An antibody Fv against a Brevibacillus response regulator

A lysine on one of the target's strands lay where the two antibody chains met, contacted by tyrosines from both VH and VL. Around it were a pair of loop glutamates, a tyrosine and proline on another loop, and several helical residues. The target was a Brevibacillus response regulator with a CheY-like receiver domain and a winged-helix DNA-binding domain, though the sequence used may cover only one domain.

Target sequence: MNSTVDNMKISLGEDCYLDIEQEVIVKDGMERALSRTMFKVLRYLAEKMGEERTPTELIRRGWGKNSTIQKDALYVVIKRIRERLEDDPSKPQCLVSNYGKGYVLYPRKKKKALSK

Starting Fv: VH: DVQLQESGPSLVKPSQTLSLTCSVTGDSITDHGGSWIRKFPGNRLEYMGYVLYDGSAGYNPSLKSRISITRDTSKNQYYLDLNSVTTEDTATYYCANNSLHYWGQGTLVTVSA VL: DIVLTQSPATLSVTPGNSVSLSCRASQSVNMALHWYQQKSHESPRLLIKATFLRNSGIPSRFSGSGSGTDFTLSINSVETEDFGMYFCQQTSGEIYTFGGGTKLEIK

In silico complex, binder last:
């Protein structure tokens, strides 16, 4: 059943969504658990899909406004999100780094066999 | 609410350094980076480079030996220095945030003897 | 460098008709392809981000499609305020690049 207008589910692209209530990624029908911090960071990215978020913005969202958390901790969280979200976590297509500028979330697009 | 505005000379002589300032209002640049873009006569856009929130920068290889992009968070400003200009550097210069969502109004800089 | 080739260079259209503008990348940019409008004496205005996501405040007559190397901006029922330059731009590389632009003009 689809979520209410209050966004119980946020699409992450083809056969992939974020379940707000359960705090999981549902990908190809399989639930993938998120820590509280992973959920906060991913939700923030998903609310403005296609928009760049700086490391500072993501740290503030995940750990709070007055956090002294360093980018290394964010990197670990991003890696863990990719492990759950990406078809190939070593070659991210959804949660993409922009050369130190930040991170952008793109909608998942499943590769299909083409005429070639 | 975020606004960017370029300032600097409108005329620069060949071989001189073009120096422009981008003033940002409506938000602090402490957590953000800035980019410089130029539009040549004939409507060709060129991304010149960027500075990140931590002060590191990256430059278009075509300009790398001549360009410097910096920032000053206490003045809430980004800067562009382009050395050894020629008439081919005549363009409208824009500053923008790094996602290119917010742009300044642009400033025309003419390079002529 | 990732080269973006836009076609046609100029597109003449009667208001009320629909048009499509093409952008082709020299290598895959995945979904990191964006569209800008620039009118005379104005700065560029972001229309479409990430191939098909309309920027805030952009009318629904603008839509984007494509992936990888071939991208399209569609304008249904062109209005007089839509005339101007349109640029595609990629953020797949460290150094962004723009297409050469398509001028949309009244027929």
């Amino acid at each position: 059943m689809n979520s209410t207008v209050d966004n119980m589910k946020i699409s992450l692209g083809e056969d992939c969504y974020l379940d707000i209530e359960q705090e999981v990624i549902v990908k190809d029908g399989m639930e993938r658990a998120l820590s509280r911090t992973m959920f906060k960071v991913l939700r923030y990215l998903a609310e403005k899909m296609g928009e760049e978020r700086t490391p500072t913005e993501l740290i503030r969202r995940g750990w709070g406004k007055n956090s002294t958390i360093q980018k290394d901790a964010l990197y670990v969280v991003i890696k863990r999100i990719r492990e759950r979200l990406e078809d190939d976590p070593s070659k991210p297509q959804c949660l993409v780094s922009n050369y130190g500028k930040g991170y952008v979330l793109y909608p998942r697009k499943k590769k299909k066999a083409l005429s070639k | 609410d975020v606004q960017l505005q370029e300032s600097g000379p409108s005329l620069v002589k060949p071989s001189q350094t073009l120096s422009l300032t981008c003033s940002v209002t409506g938000d602090s640049i402490t957590d953000h980076g800035g980019s410089w873009i130029r539009k040549f006569p004939g409507n060709r856009l060129e991304y010149m480079g960027y500075v990140l929130y931590d002060g590191s920068a990256g430059y278009n290889p075509s300009l790398k030996s001549r360009i410097s992009i910096t920032r000053d968070t206490s003045k809430n400003q980004y800067y562009l220095d382009l050395n050894s200009v020629t008439t081919e550097d005549t363009a409208t210069y824009y500053c923008a945030n790094n996602s290119l969502h917010y742009w300044g109004q642009g400033t025309l800089v003419t390079v002529s003897a | 460098d990732i080269v973006l080739t836009q076609s046609p260079a100029t597109l003449s259209v009667t208001p009320g008709n629909s048009v499509s503008l093409s952008c082709r990348a020299s290598q895959s940019v995945n979904m990191a392809l964006h569209w800008y409008q620039q009118k005379s004496h104005e700065s560029p205005r972001l229309l479409i981000k990430a191939t098909f996501l309309r920027n805030s405040g952009i009318p629904s007559r603008f839509s984007g499609s494509g992936s990888g190397t071939d991208f399209t901006l569609s304008i249904n029922s062109v209005e007089t305020e839509d005339f101007g330059m349109y640029f595609c731009q990629q953020t797949s590389g460290e150094i962004y690049t723009f297409g050469g632009g398509t001028k949309l003009e009244i027929k």

All structures and binding effects described here were computed, and none was measured. Numbering runs sequentially along each chain, without an antibody numbering scheme. Binder residues are labelled VH or VL, and unlabelled residues, such as that lysine, K101, belong to the target. Each variant was built on the running best and compared with it.

With Y to W at VL position 96, the Fv was predicted to be a far inferior binder. The CDR-L3 tyrosine had hydrogen-bonded to K101 and rested against it. The tryptophan variant could not be placed reliably on the target, so its contacts were unknown. A larger ring lacking the hydroxyl may have fitted poorly beside the lysine.

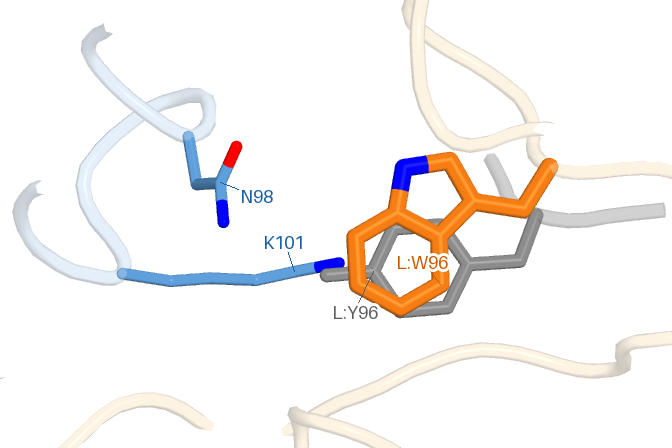
Y to W at VL position 96 beside target N98 and K101, with the old side chain gray, the new one orange and target residues blue. Dashes in these pictures mark polar contacts in a single prediction; some don't hold up in repeat predictions, and the text doesn't count them.

Once S to A at VL position 92 was in the sequence, predicted affinity was essentially unchanged. Both side chains only grazed Y99, suggesting that this CDR-L3 hydroxyl contributed little. The starting design remained the running best.

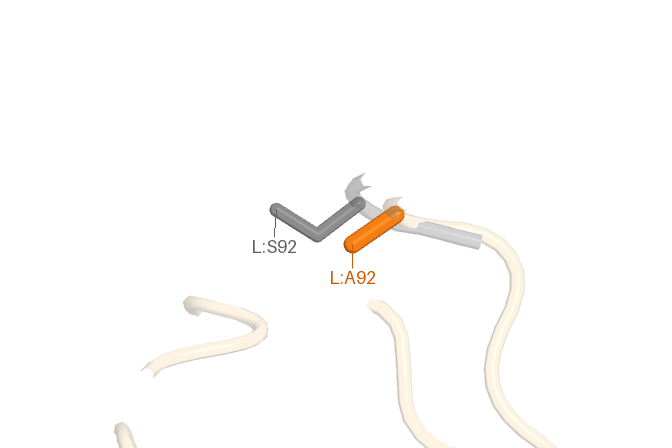
S to A at VL position 92, with no target residue near enough to draw.

Where Y to F at VH position 50 was combined with S to R at VL position 92, modelled affinity slipped. The CDR-H2 ring still lay against K101, and the arginine, like the serine, scarcely reached Y99. These contacts did not explain the decline, which could have come from either mutation.

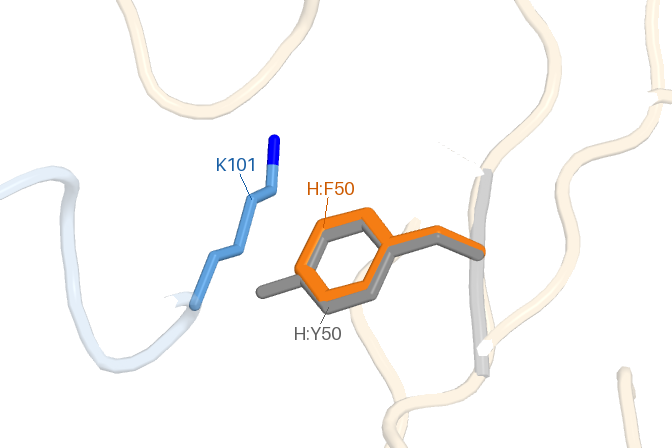
Y to F at VH position 50 beside target K101, with the old binder laid onto the new pose.

For Y to V at VH position 50 with S to A at VH position 99, the computation gave much weaker binding. The tyrosine had leaned on K101, while the CDR-H3 serine had only brushed E52. No dependable pose emerged for the variant. A short valine might have left the lysine poorly supported, although the alanine could also have contributed.

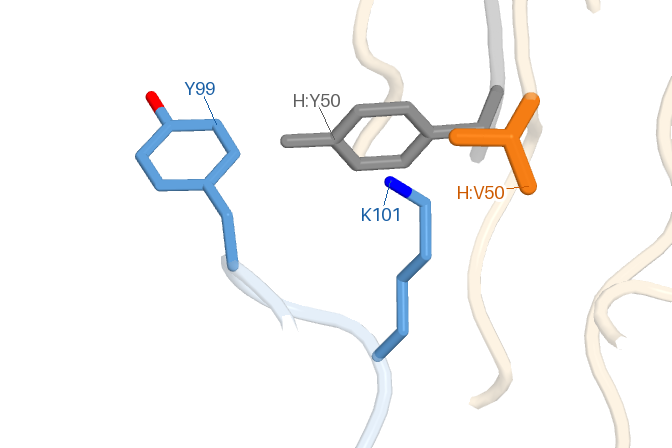
Y to V at VH position 50, with target Y99 and K101.

With F to I at VL position 52, the Fv was expected to bind more avidly. The CDR-L2 isoleucine sat against P107 as the phenylalanine had, and VL N30 gained packing with Q93. A branched aliphatic side chain perhaps matched the small, nonpolar proline ring better. This variant became the running best.

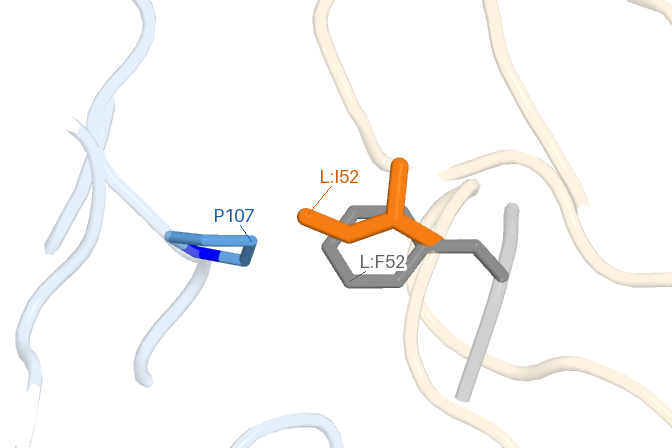
F to I at VL position 52 beside target P107.

With L to N at VH position 52 and N to S at VH position 98 installed, the Fv was predicted to be a superior binder. The CDR-H2 leucine had covered G100 and K101, whereas the asparagine met only K101. In CDR-H3, a marginal contact with E52 became a hydrogen bond from the serine. VH H32 also settled against E57, while VL N30 lost its packing with Q93 and VL Y96 its packing with K101. A small donor plausibly suited the glutamate, but the mutations were not tested separately. Both were carried forward.

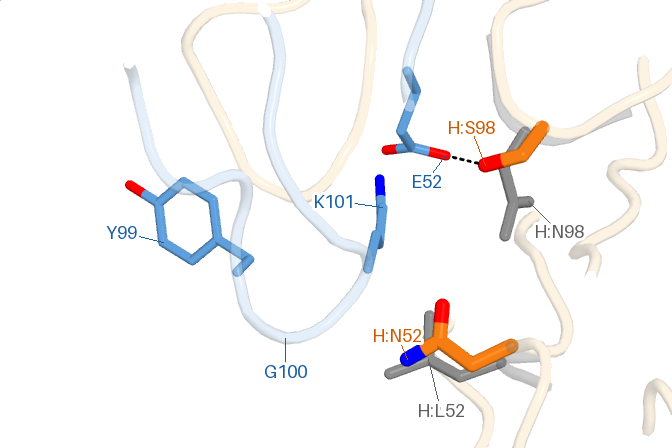
L to N at VH position 52 and N to S at VH position 98, with target E52, Y99, G100 and K101.

Once L to F at VL position 33 was introduced, computed affinity stayed about level. Neither residue at this CDR-L1 position contacted the target consistently, which probably explained the indifference. The leucine was retained.

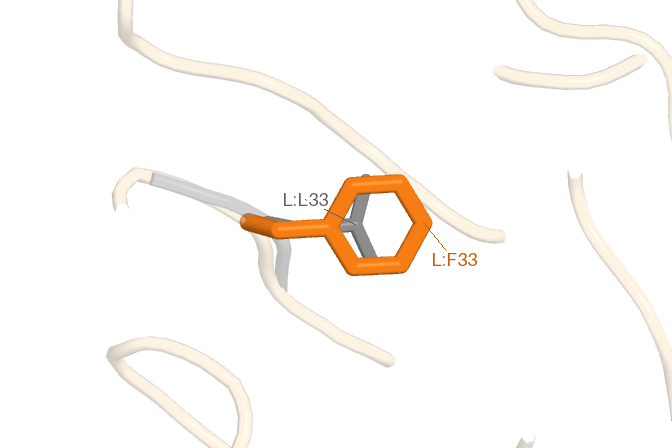
L to F at VL position 33, with no target residue near enough to draw.

Where Y to F at VH position 53 accompanied G to E at VL position 93, predicted affinity fell. The CDR-H2 phenylalanine preserved the packing with T54 and P55 but, lacking a hydroxyl, lost the hydrogen bond to K71. VH H32 also left E57. The glutamate remained as peripheral to N98 and Y99 as the glycine had been, making the missing hydroxyl the likelier, though unproven, cause.

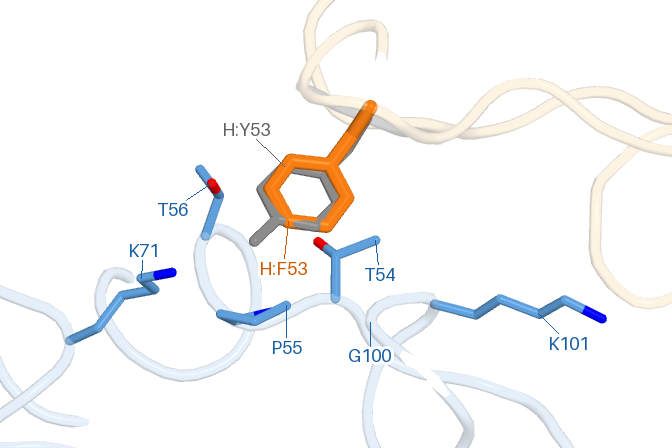
Y to F at VH position 53, with target T54, P55, T56, K71, G100 and K101.

Computed for M to W at VL position 31 with K to Y at VL position 49, binding was far weaker. The CDR-L1 methionine had rested on Y106, and the tryptophan extended this to P107 and K109, with a hydrogen bond to the P107 backbone. The framework lysine's salt bridge with E51 gave way to a neutral hydrogen bond and packing with G50 and E51. VL N30 gained a bond to the Q93 backbone, but VH D31 lost its backbone bond to T54, VH H32 left E57, and VL A32 left Y106. The added contacts apparently could not offset the lost charge pair and the disturbance elsewhere.

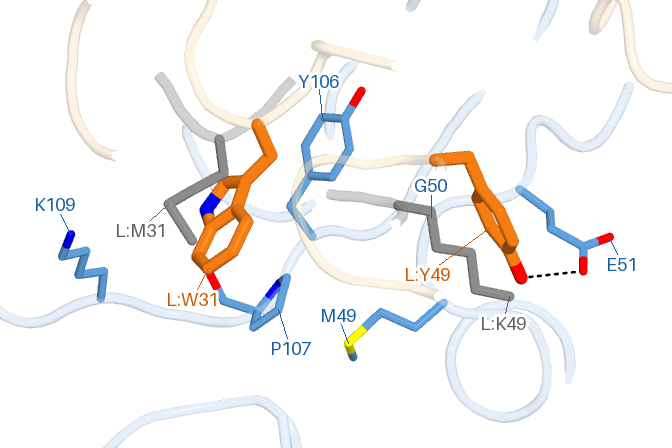
M to W at VL position 31 and K to Y at VL position 49, with target M49, G50, E51, Y106, P107 and K109.

With G to Y at VL position 93 and Y to F at VL position 96, the Fv was expected to bind less avidly. In the running best, VL Y96 hydrogen-bonded to both N98 and K101, whereas the phenylalanine made only glancing contact with K101. The new tyrosine merely skimmed Y99, and VL L53 gained contact with P107. The result suggested that the VL Y96 hydroxyl mattered, without isolating it.

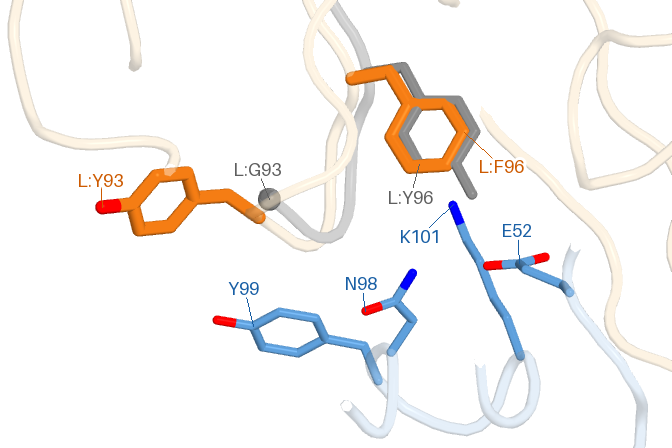
Y to F at VL position 96 and G to Y at VL position 93, with target E52, N98, Y99 and K101.

With Y to D at VH position 50 and Y to I at VH position 53 installed, the model indicated a much poorer binder. The aspartate replaced ring packing on K101 with a salt bridge. The isoleucine lay against T54 and T56, giving up P55 and the bond to K71. Nearby, VH D31 lost T54 and T56, and VH H32 lost E57. Pairing the lysine's charge was seemingly insufficient compensation for removing both tyrosines.

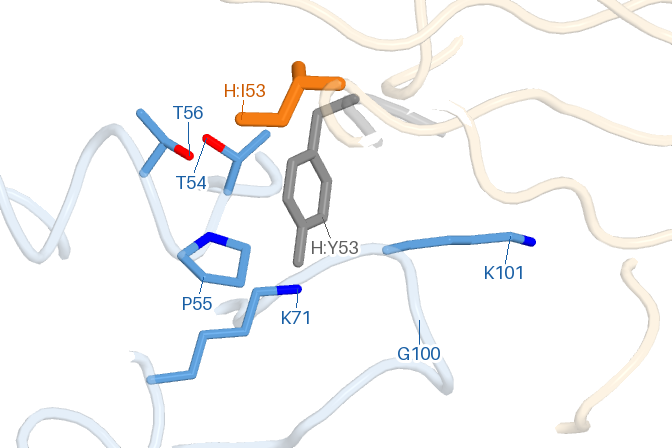
Y to I at VH position 53, with target T54, P55, T56, K71, G100 and K101.

Once Y to I at VH position 53 was paired with Y to R at VL position 96, predicted affinity was far lower. The isoleucine kept only T54, losing P55 and K71. The arginine traded the bonds to N98 and K101 for a salt bridge with E52, bringing its positive charge close to that of K101, a probable source of repulsion. VL S67 reached K109, but the same VH D31 and VH H32 contacts disappeared again, hinting that VH Y53 helped to seat CDR-H1.

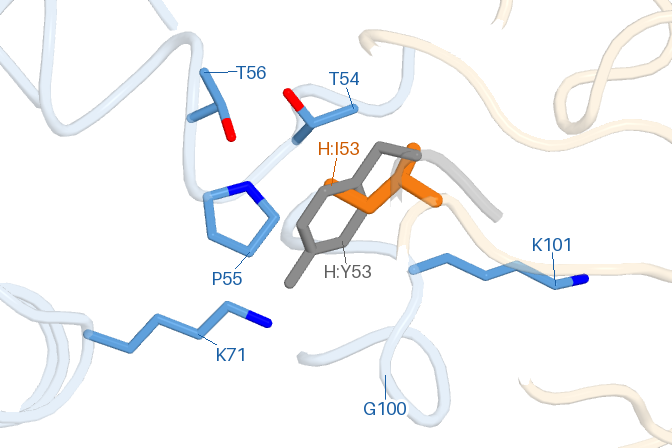
Y to I at VH position 53, shown among target T54, P55, T56, K71, G100 and K101.

Where S to W was made at VH position 98, modelled affinity declined. The serine's hydrogen bond to E52 was exchanged for packing across E52, T54 and K101. VL M31 and VL A50 gained contact with P107, and VL S67 with K109, but VL E94 lost its backbone bond to K101 and VL Y96 its bond to N98. The large indole seemed to disrupt the polar network around the lysine.

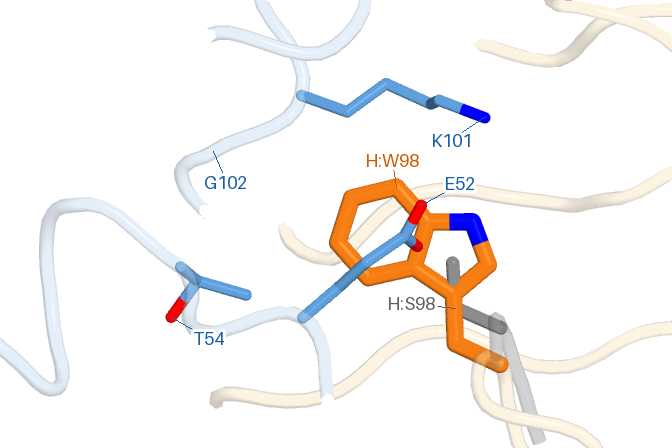
S to W at VH position 98, with target E52, T54, K101 and G102.

For H to N at VH position 101 with T to S at VL position 91, the computation gave tighter binding. The CDR-H3 histidine had simply rested against E51, whereas the asparagine hydrogen-bonded to it. VH S99 also gained packing with E51 and a bond to the E52 backbone. In CDR-L3, the serine kept the threonine's hydrogen bond to Y106. The gain may have come from a closer fit to the acidic loop, though neither mutation could be credited alone. The pair entered the running best.

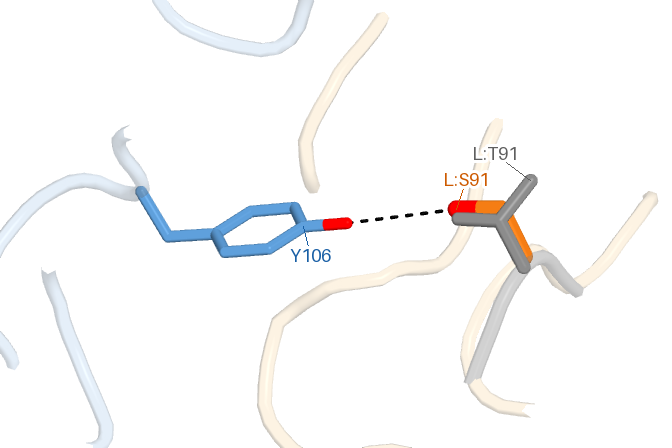
T to S at VL position 91 beside target Y106.

With L to R at VL position 53 and Y to Q at VL position 96, the Fv was expected to bind far less avidly. The CDR-L2 leucine had lain against M49. The arginine kept that contact, reached K48, bonded to the M49 backbone and formed a salt bridge with E51, while VL K49 lost its own bridge to E51. The glutamine hardly met K101, so the tyrosine's bonds to N98 and K101 vanished, as did the backbone bond from VL E94. New packing of VL M31 with P107 and VL K49 with G50 apparently did not compensate.

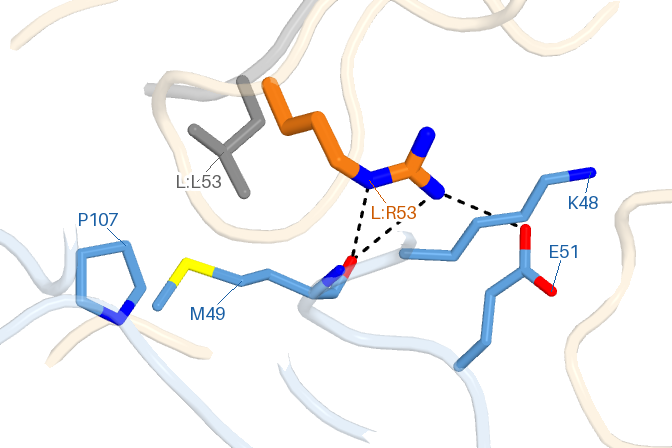
L to R at VL position 53, with target K48, M49, E51 and P107.

The best design overall combined L to N at position 52, N to S at position 98 and H to N at position 101 in VH with F to I at position 52 and T to S at position 91 in VL. It was predicted to bind far better than the starting Fv, through a confidently modelled interface.

Final Fv: VH: DVQLQESGPSLVKPSQTLSLTCSVTGDSITDHGGSWIRKFPGNRLEYMGYVNYDGSAGYNPSLKSRISITRDTSKNQYYLDLNSVTTEDTATYYCANSSLNYWGQGTLVTVSA VL: DIVLTQSPATLSVTPGNSVSLSCRASQSVNMALHWYQQKSHESPRLLIKATILRNSGIPSRFSGSGSGTDFTLSINSVETEDFGMYFCQQSSGEIYTFGGGTKLEIK

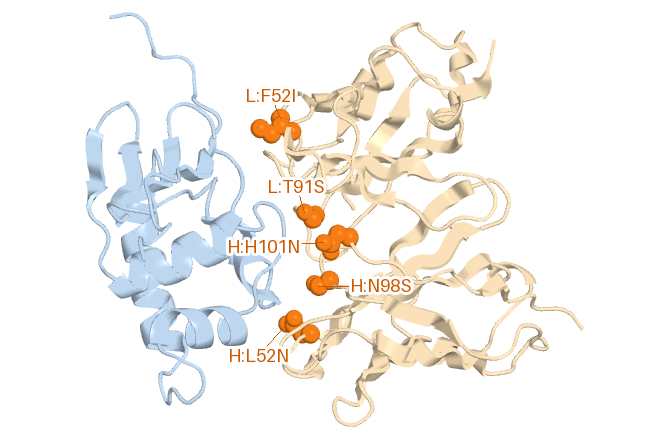
The final complex, with the target pale blue, the binder pale orange and side chains that differ from the start as orange spheres.

Taken together, the predictions favored tyrosines around the target's lysines: VL Y96 bonding to N98 and K101, VH Y50 lying against K101, and VH Y53 covering T54 and P55 while bonding to K71. Every variant replacing one of them fared worse, although only VL Y96 was changed alone. At E51 and E52, they favored small hydrogen-bond donors at VH positions 98, 99 and 101, alongside the VL K49 salt bridge. Moderately sized nonpolar residues suited M49, Y106 and P107, notably isoleucine at VL position 52, with VL S91 bonding to Y106. VH D31 and VH H32 held the helical edge at R60 and E57. The predictions argued against tryptophan near K101, positive charge beside it, and trading established hydrogen bonds for extra packing or new salt bridges.